The target is kinesin light chain from a rotifer, *Rotaria*; the stretch used may be a single domain. Kinesin light chain is the part of the kinesin-1 motor that helps it take hold of cargo.

Target, kinesin light chain: MRQKFLHENYLDLADSYHSIGSLHSDIVNYLKALDFYDRALKISEKTLPENHPVVAATYRDIGTVYNHMGNYSEALKFHDTALKIKENVLPDNHSDIATSCDSIGSVYNNMGNYSKALEFTIKHAK

The site lies mostly on helices, with a loop at Gly70 and Asn71. It mixes greasy residues (Ile27, Leu31, Leu34, Leu41, Ile62, Met69, Phe78) with charged ones: Asp35, Asp38 and Glu45 are acidic, while Lys32, Arg39 and Lys42 are basic. The binder is a nanobody, numbered sequentially along its chain, and it meets the site with its three CDR loops and some framework.

Starting binder, the first working design: QVQLVESGGGLVQAGGSLRLSCAASGRTFSDSLMAWFRQAPGKEREFVAAVSGFGLTLYADSVKGRFTISRDNAKNTVFLQMNSLKPEDTAVYYCAAYVSEEEYSTTDEDFYWGQGTQVTVSS

Predicted starting complex, target first:
Amino acid sequence: MRQKFLHENYLDLADSYHSIGSLHSDIVNYLKALDFYDRALKISEKTLPENHPVVAATYRDIGTVYNHMGNYSEALKFHDTALKIKENVLPDNHSDIATSCDSIGSVYNNMGNYSKALEFTIKHAK
Amino acid sequence: QVQLVESGGGLVQAGGSLRLSCAASGRTFSDSLMAWFRQAPGKEREFVAAVSGFGLTLYADSVKGRFTISRDNAKNTVFLQMNSLKPEDTAVYYCAAYVSEEEYSTTDEDFYWGQGTQVTVSS
């Protein structure tokens, strides 16, 4: 296969695995969701630029699964990774950055760390 | 056929540690999610921990901070390090390997299951 065709095929495969993961997450099958997000992430790490939208979205959605499953430390790690990717490529006031901060605030809220939850809501509400 | 063989169970006092192992044969699961479940007498089987093919981990609330799942893909083996054991951890522990060939299945019926290893935690 030509390199351009292989690159485009990897984009399609990573996006497909991410979409399948999201389907399973929507129906609360978190083990399957995590498995397919992991596959999407591994392809993305090998073949896509780190600022690709699928990469940031995959980290965010993994963090959401962890939050739903009560794995708050891992949830924070993955949401922070998604935020850092977005901060490297988006303007400071972009809505996707605010969405990431809201996600982090939600994890702290679920942990019962309400001061940290409020900090992330206030600090990044702009 | 696939066989999953658990080992490392036994009797341990509360506060102690055990390390469970699960070796897979007949099929390589290096790119598949592997998990531990447990079943206490008179209870339904419950999720304990999982590790994806590429290293993502997931834990039940009841074991977070005490149990660590890991895998060695070269040996086709998954481990469960169980620290700070409590009497309520007493159960048969089952290794499971997830079959990703059924991409749209909505059930846990897609697991291959081991025969289980008994863990007993005394007061």

Structures and effects on binding alike are computed, presumably sensible estimates from a model rather than measurements, and whether any of these designs really binds is unknown.

Does Gly53 to Asn strengthen or weaken the complex with kinesin light chain?
Prediction: It weakens it, so the working design stays as it is. Gly53, in CDR2, makes only slight contact with the target's Asp38. With Asn there, the model can no longer place the residue reliably. Perhaps a side chain is simply too much bulk at this spot.

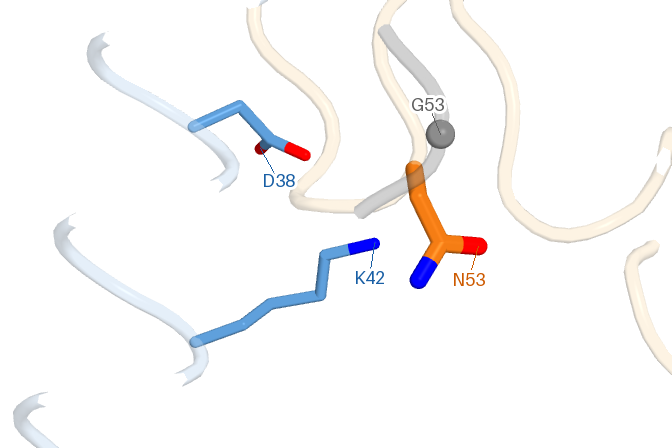
Binder Gly53 to Asn in close-up, with the old side chain gray, the new one orange and the target's Asp38 and Lys42 blue. Dashes in these pictures mark polar contacts in a single prediction; the text goes by what most predictions agree on, which may be fewer bonds.

Is binding to the target diminished in the variant with Met34 to Leu and Glu103 to Ala?
Prediction: No, it is about the same, and the working design is kept. Met34, in CDR1, has no steady contact with the target, and neither does Leu. Glu103, in CDR3, reaches the target's His24 through a backbone hydrogen bond, which Ala keeps. A bond made by the backbone need not depend on the side chain, which may be why this pair of changes costs nothing.

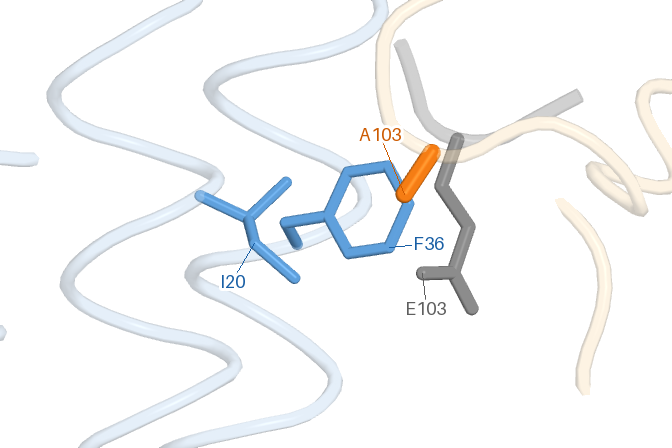
Binder Glu103 to Ala, shown with the target's Ile20 and Phe36.

State how Gly55 to Ile alters the interaction between the binder and the target.
Prediction: It enhances the interaction by a large margin, and Ile55 joins the working design. Gly55, in CDR2, only grazes the target's Asp38. Ile55 makes a backbone hydrogen bond to Asp38 and packs against Leu41, likely because it offers that leucine a greasy partner that glycine lacks. Nearby, binder Asp31 gains a salt bridge with the target's Lys42, Gly53 a backbone hydrogen bond to Asp38, and Phe54 packing on Leu41. Binder Leu58 loses its packing on Leu34.

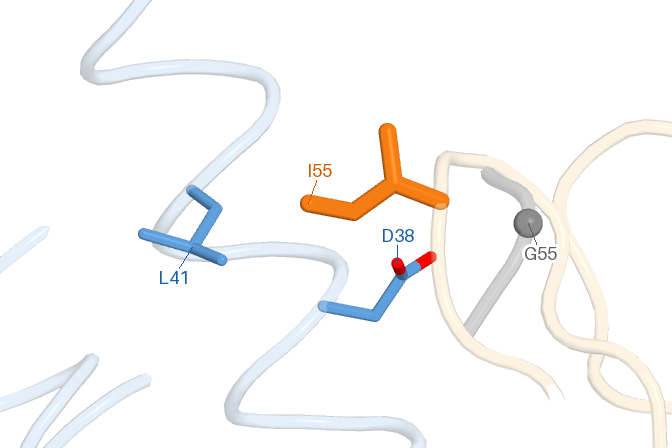
Binder Gly55 to Ile, shown with the target's Asp38 and Leu41.

I need a binder at least as good as the working design. Does the variant with Phe54 to Trp and Leu56 to Ser clear that bar?
Prediction: No, it falls far short, and neither change is kept. Both residues are in CDR2. Phe54 packs on the target's Leu41, Lys42 and Glu45, and Leu56 on Leu34, Asp38, Ile62 and Phe78. Neither replacement is placed with any confidence. Small, polar Ser is a poor match for that greasy pocket, and Trp is bulkier than Phe, but the pair cannot show which change does the harm.

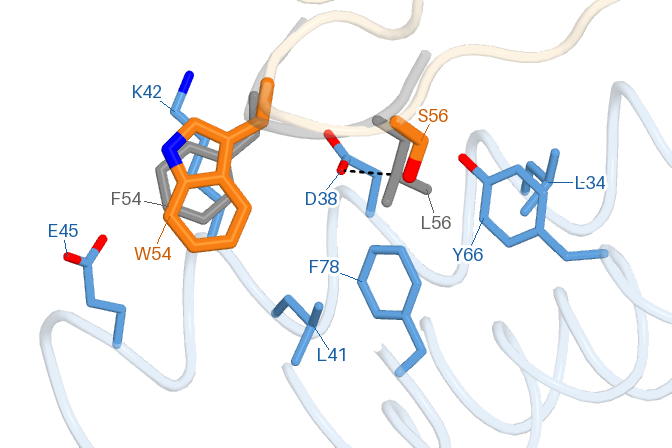
Binder Phe54 to Trp and Leu56 to Ser, shown with the target's Leu34, Asp38, Leu41, Lys42, Glu45, Tyr66 and Phe78.

Does changing Phe54 to Asp and Ser100 to Gln improve binding to the target?
Prediction: No, it makes binding much worse, and the working design stands. Phe54 lies against the target's Leu41, Lys42 and Glu45 and makes a backbone hydrogen bond to Asp38; Ser100, in CDR3, has only a light touch on Arg39. Both new residues lose a dependable position. Asp54 would give up the aromatic ring and bring negative charge near Asp38 and Glu45, a plausible reason, though Gln100 may share the blame.

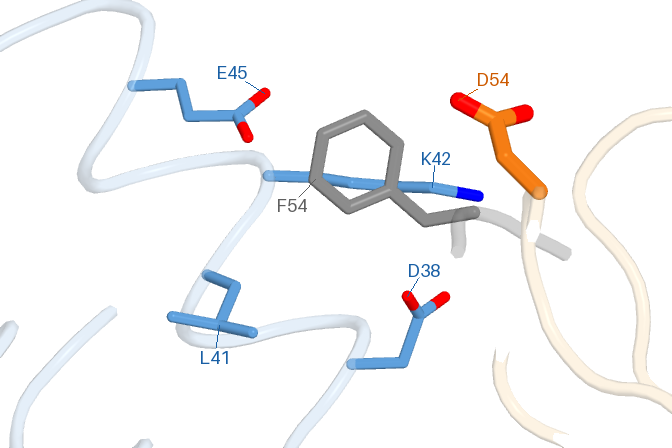
Binder Phe54 to Asp, shown with the target's Asp38, Leu41, Lys42 and Glu45.

Where does the variant with Leu33 to Phe and Glu109 to Leu stand relative to the working design in binding the target?
Prediction: Far behind it, so both changes are dropped. Leu33, in CDR1, packs on the target's Leu31 and Asp35 and makes a backbone hydrogen bond to Asp35. Phe33 adds packing on Leu34 but loses that bond. Glu109, in CDR3, has no steady contact, whereas Leu109 packs on Leu31 and Lys32. Meanwhile binder Phe37 and Phe47 both lose Leu31. The new residues may crowd older partners away from it, but the contacts do not fully explain so large a drop.

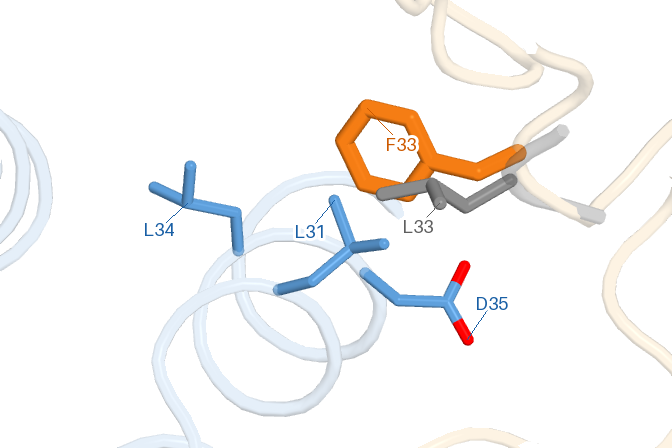
Binder Leu33 to Phe, shown with the target's Leu31, Leu34 and Asp35.

Does Phe111 to Trp strengthen or weaken the complex with the target?
Prediction: It weakens it, and Phe111 is retained. This CDR3 residue packs on the target's Leu31, and so does Trp. The differences are nearby: binder Tyr98 gains a hydrogen bond to Lys32, but Phe37 loses Leu31, Tyr59 its backbone hydrogen bond to Asn71, and Tyr104 its packing on Ile20. The larger ring system may push its neighbors out of place.

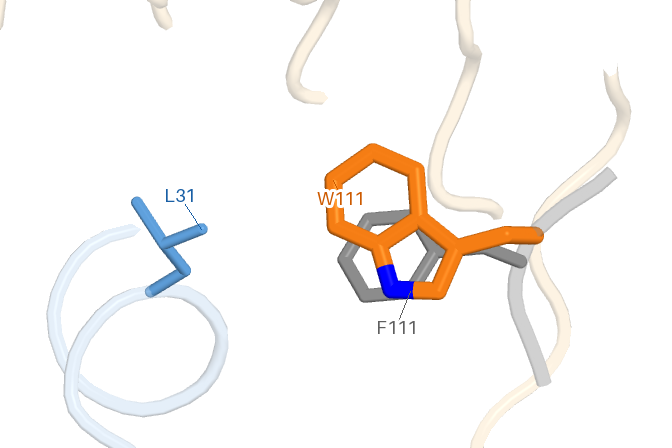
Binder Phe111 to Trp, shown with the target's Leu31.

Is binding to the target diminished in the variant with Ser52 to Thr and Leu58 to Ala?
Prediction: No; it is enhanced, and both changes enter the working design. Both residues are in CDR2. Ser52 hydrogen-bonds to the target's Asp38. Thr52 keeps that bond and also packs on Leu34, presumably through its extra methyl group. Leu58 packs on Tyr66, Met69 and Asn71, while Ala58 keeps only Met69. Binder Tyr104 and Phe111 also lose packing, on Ile20 and Leu31. The gain belongs to the pair; neither change is tested alone.

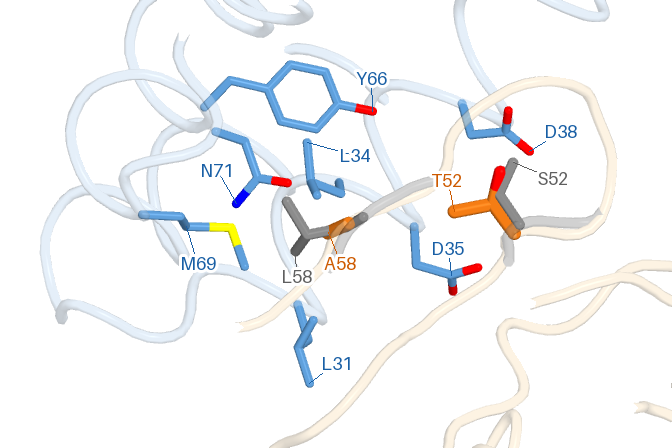
Binder Ser52 to Thr and Leu58 to Ala, shown with the target's Leu31, Leu34, Asp35, Asp38, Tyr66, Met69 and Asn71.

State how Phe54 to Gly alters the interaction between the binder and the target.
Prediction: It diminishes the interaction, so Phe54 remains. Gly54 keeps the backbone hydrogen bond to the target's Asp38 but loses the packing on Asp38, Leu41, Lys42 and Glu45. Binder Gly53 loses its own backbone bond to Asp38, and Ile55 its packing on Leu41. As this is a single change, the loss can be laid to removing the ring, which probably helps hold this part of the loop against the target.

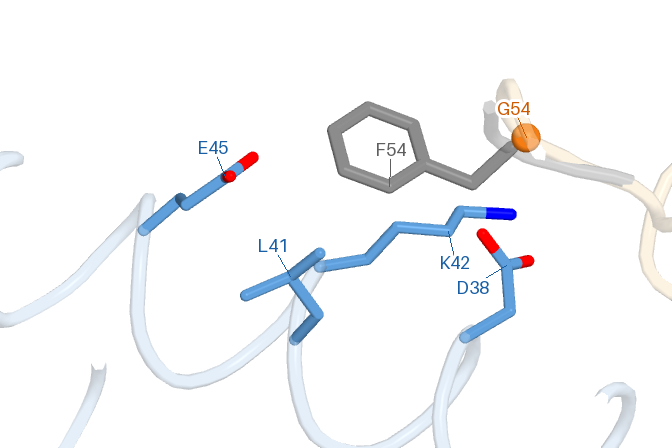
Binder Phe54 to Gly, shown with the target's Asp38, Leu41, Lys42 and Glu45.

I need a binder at least as good as the working design. Does the Glu109 to Asp variant clear that bar?
Prediction: Yes, it roughly matches it, though without a gain the working design is unchanged. Neither Glu109 nor Asp109 has a steady contact with the target, and both carry a negative charge, so little difference is expected.

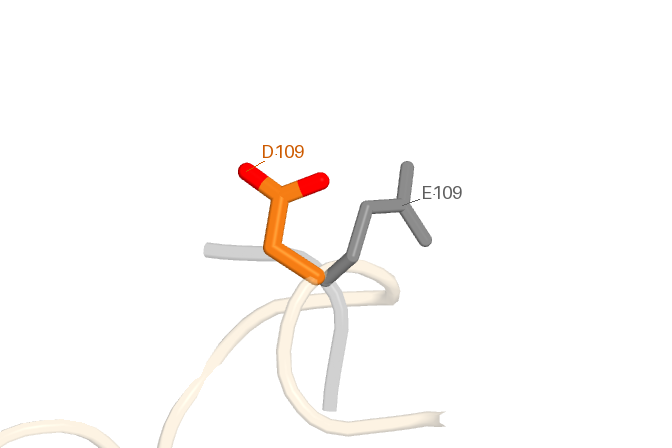
Binder Glu109 to Asp, with no target residue close enough to be drawn.

Does changing Leu56 to Tyr and Asp110 to Trp improve binding to the target?
Prediction: No, it makes binding much worse, and both original residues stay. Leu56 packs among the target's Leu34, Asp38, Ile62 and Phe78; Asp110, in CDR3, forms a salt bridge with Lys32. Neither new residue is placed reliably. Trp has no charge to offer Lys32, and Tyr is larger and more polar than Leu. Either could be at fault, or both.

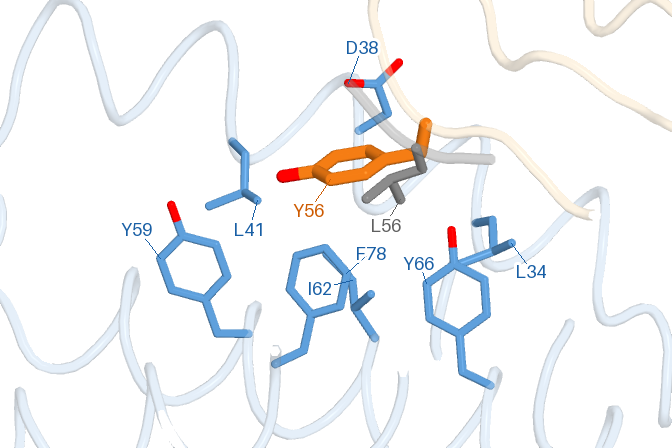
Binder Leu56 to Tyr, shown with the target's Leu34, Asp38, Leu41, Tyr59, Ile62, Tyr66 and Phe78.

Where does the Gly53 to Gln variant stand relative to the working design in binding the target?
Prediction: Far behind it, so Gly53 stays. Gln53 still makes the backbone hydrogen bond to the target's Asp38, but the surroundings suffer: binder Asp31 loses its salt bridge with Lys42, Leu33 its backbone bond to Asp35, and Phe54 its packing on Leu41. As with Asn at this position, added bulk is the likely trouble.

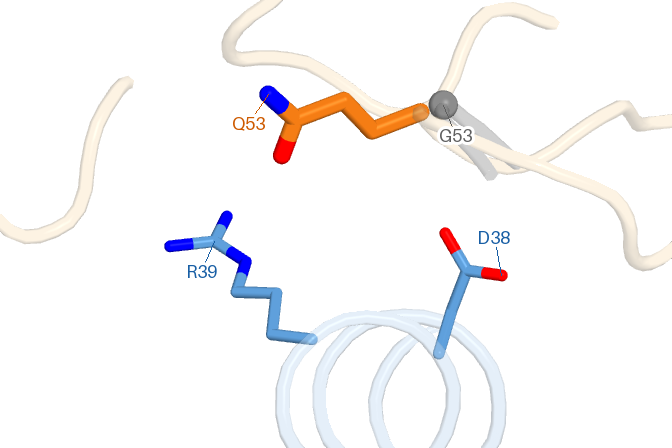
Binder Gly53 to Gln, shown with the target's Asp38 and Arg39.

Does Tyr104 to Phe strengthen or weaken the complex with the target?
Prediction: It does neither, and the working design keeps Tyr104. In CDR3, Tyr104 has no steady contact at this stage, while Phe104 packs on the target's Leu23. The two differ only by a hydroxyl group, which seems to matter little here.

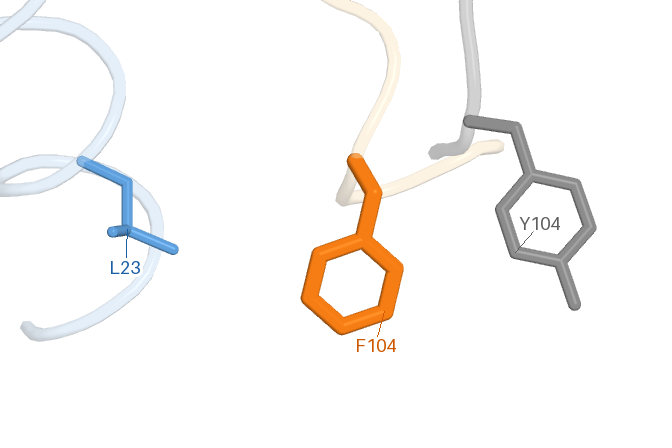
Binder Tyr104 to Phe, shown with the target's Leu23.

Is binding to the target diminished in the variant with Glu103 to Asp and Tyr104 to Phe?
Prediction: No, it is essentially undiminished, and the working design is not replaced. Glu103 lightly touches the target's Phe36, a contact the shorter Asp lacks. Phe104 packs on Ile20, while binder Thr106 loses its packing on Ile27. These small shifts appear to balance out.

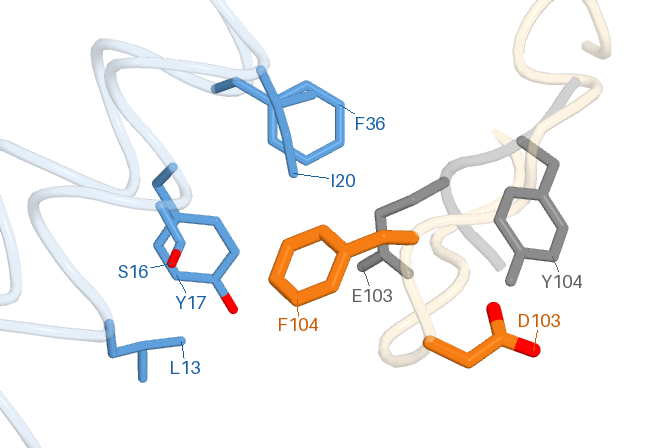
Binder Glu103 to Asp and Tyr104 to Phe, with the old binder laid onto the new pose and the target's Leu13, Ser16, Tyr17, Ile20 and Phe36.

State how Val99 to Glu alters the interaction between the binder and the target.
Prediction: It leaves the interaction about as it was, and Val99 is kept. Neither residue of this CDR3 pair has a steady contact with the target, so even a new negative charge has little to act on.

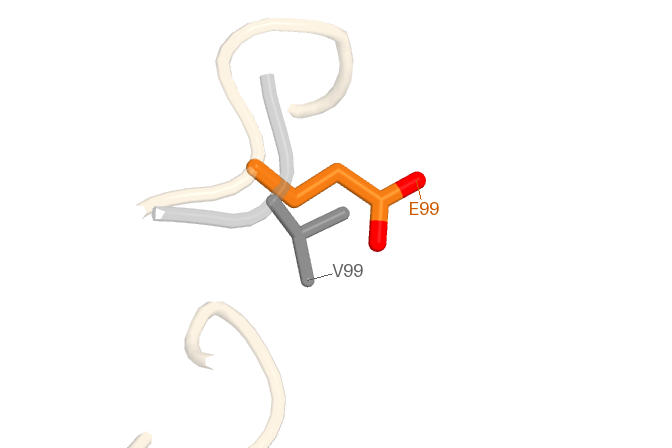
Binder Val99 to Glu, with no target residue close enough to be drawn.

The best design overall carries Ser52 to Thr, Gly55 to Ile and Leu58 to Ala, and it is predicted to bind far better than the starting binder.

Final binder: QVQLVESGGGLVQAGGSLRLSCAASGRTFSDSLMAWFRQAPGKEREFVAAVTGFILTAYADSVKGRFTISRDNAKNTVFLQMNSLKPEDTAVYYCAAYVSEEEYSTTDEDFYWGQGTQVTVSS

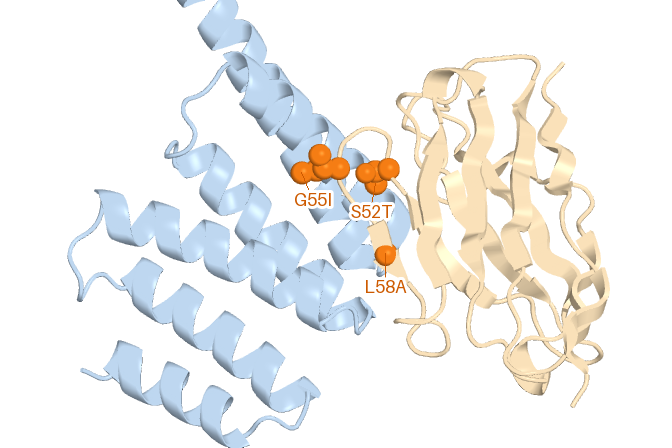
The whole final complex, target pale blue and binder pale orange, with the side chains that differ from the start as orange spheres.

What does this target want from a binder? The predictions favor a CDR2 that lies closely along the helices. Position 55 wants a greasy side chain such as Ile to meet Leu41. Position 54 wants Phe: Gly is worse alone, and Trp and Asp fail in pairs. Position 56 appears to want Leu for the pocket of Leu34, Ile62 and Phe78, though Ser and Tyr were each tried only alongside another change. Position 53 is best left as Gly, since both larger residues tried there hurt. Thr52 with Ala58 is favored as a pair. Elsewhere, Phe111 is preferred to Trp, and keeping Leu33 beside Leu31 and Asp35, and Asp110 opposite Lys32, looks prudent, though neither was tested alone. Positions 99, 103, 104 and 109 tolerate the mild changes described, but offer no predicted gain. Above all, avoid bulk at position 53 and the loss of the ring at position 54.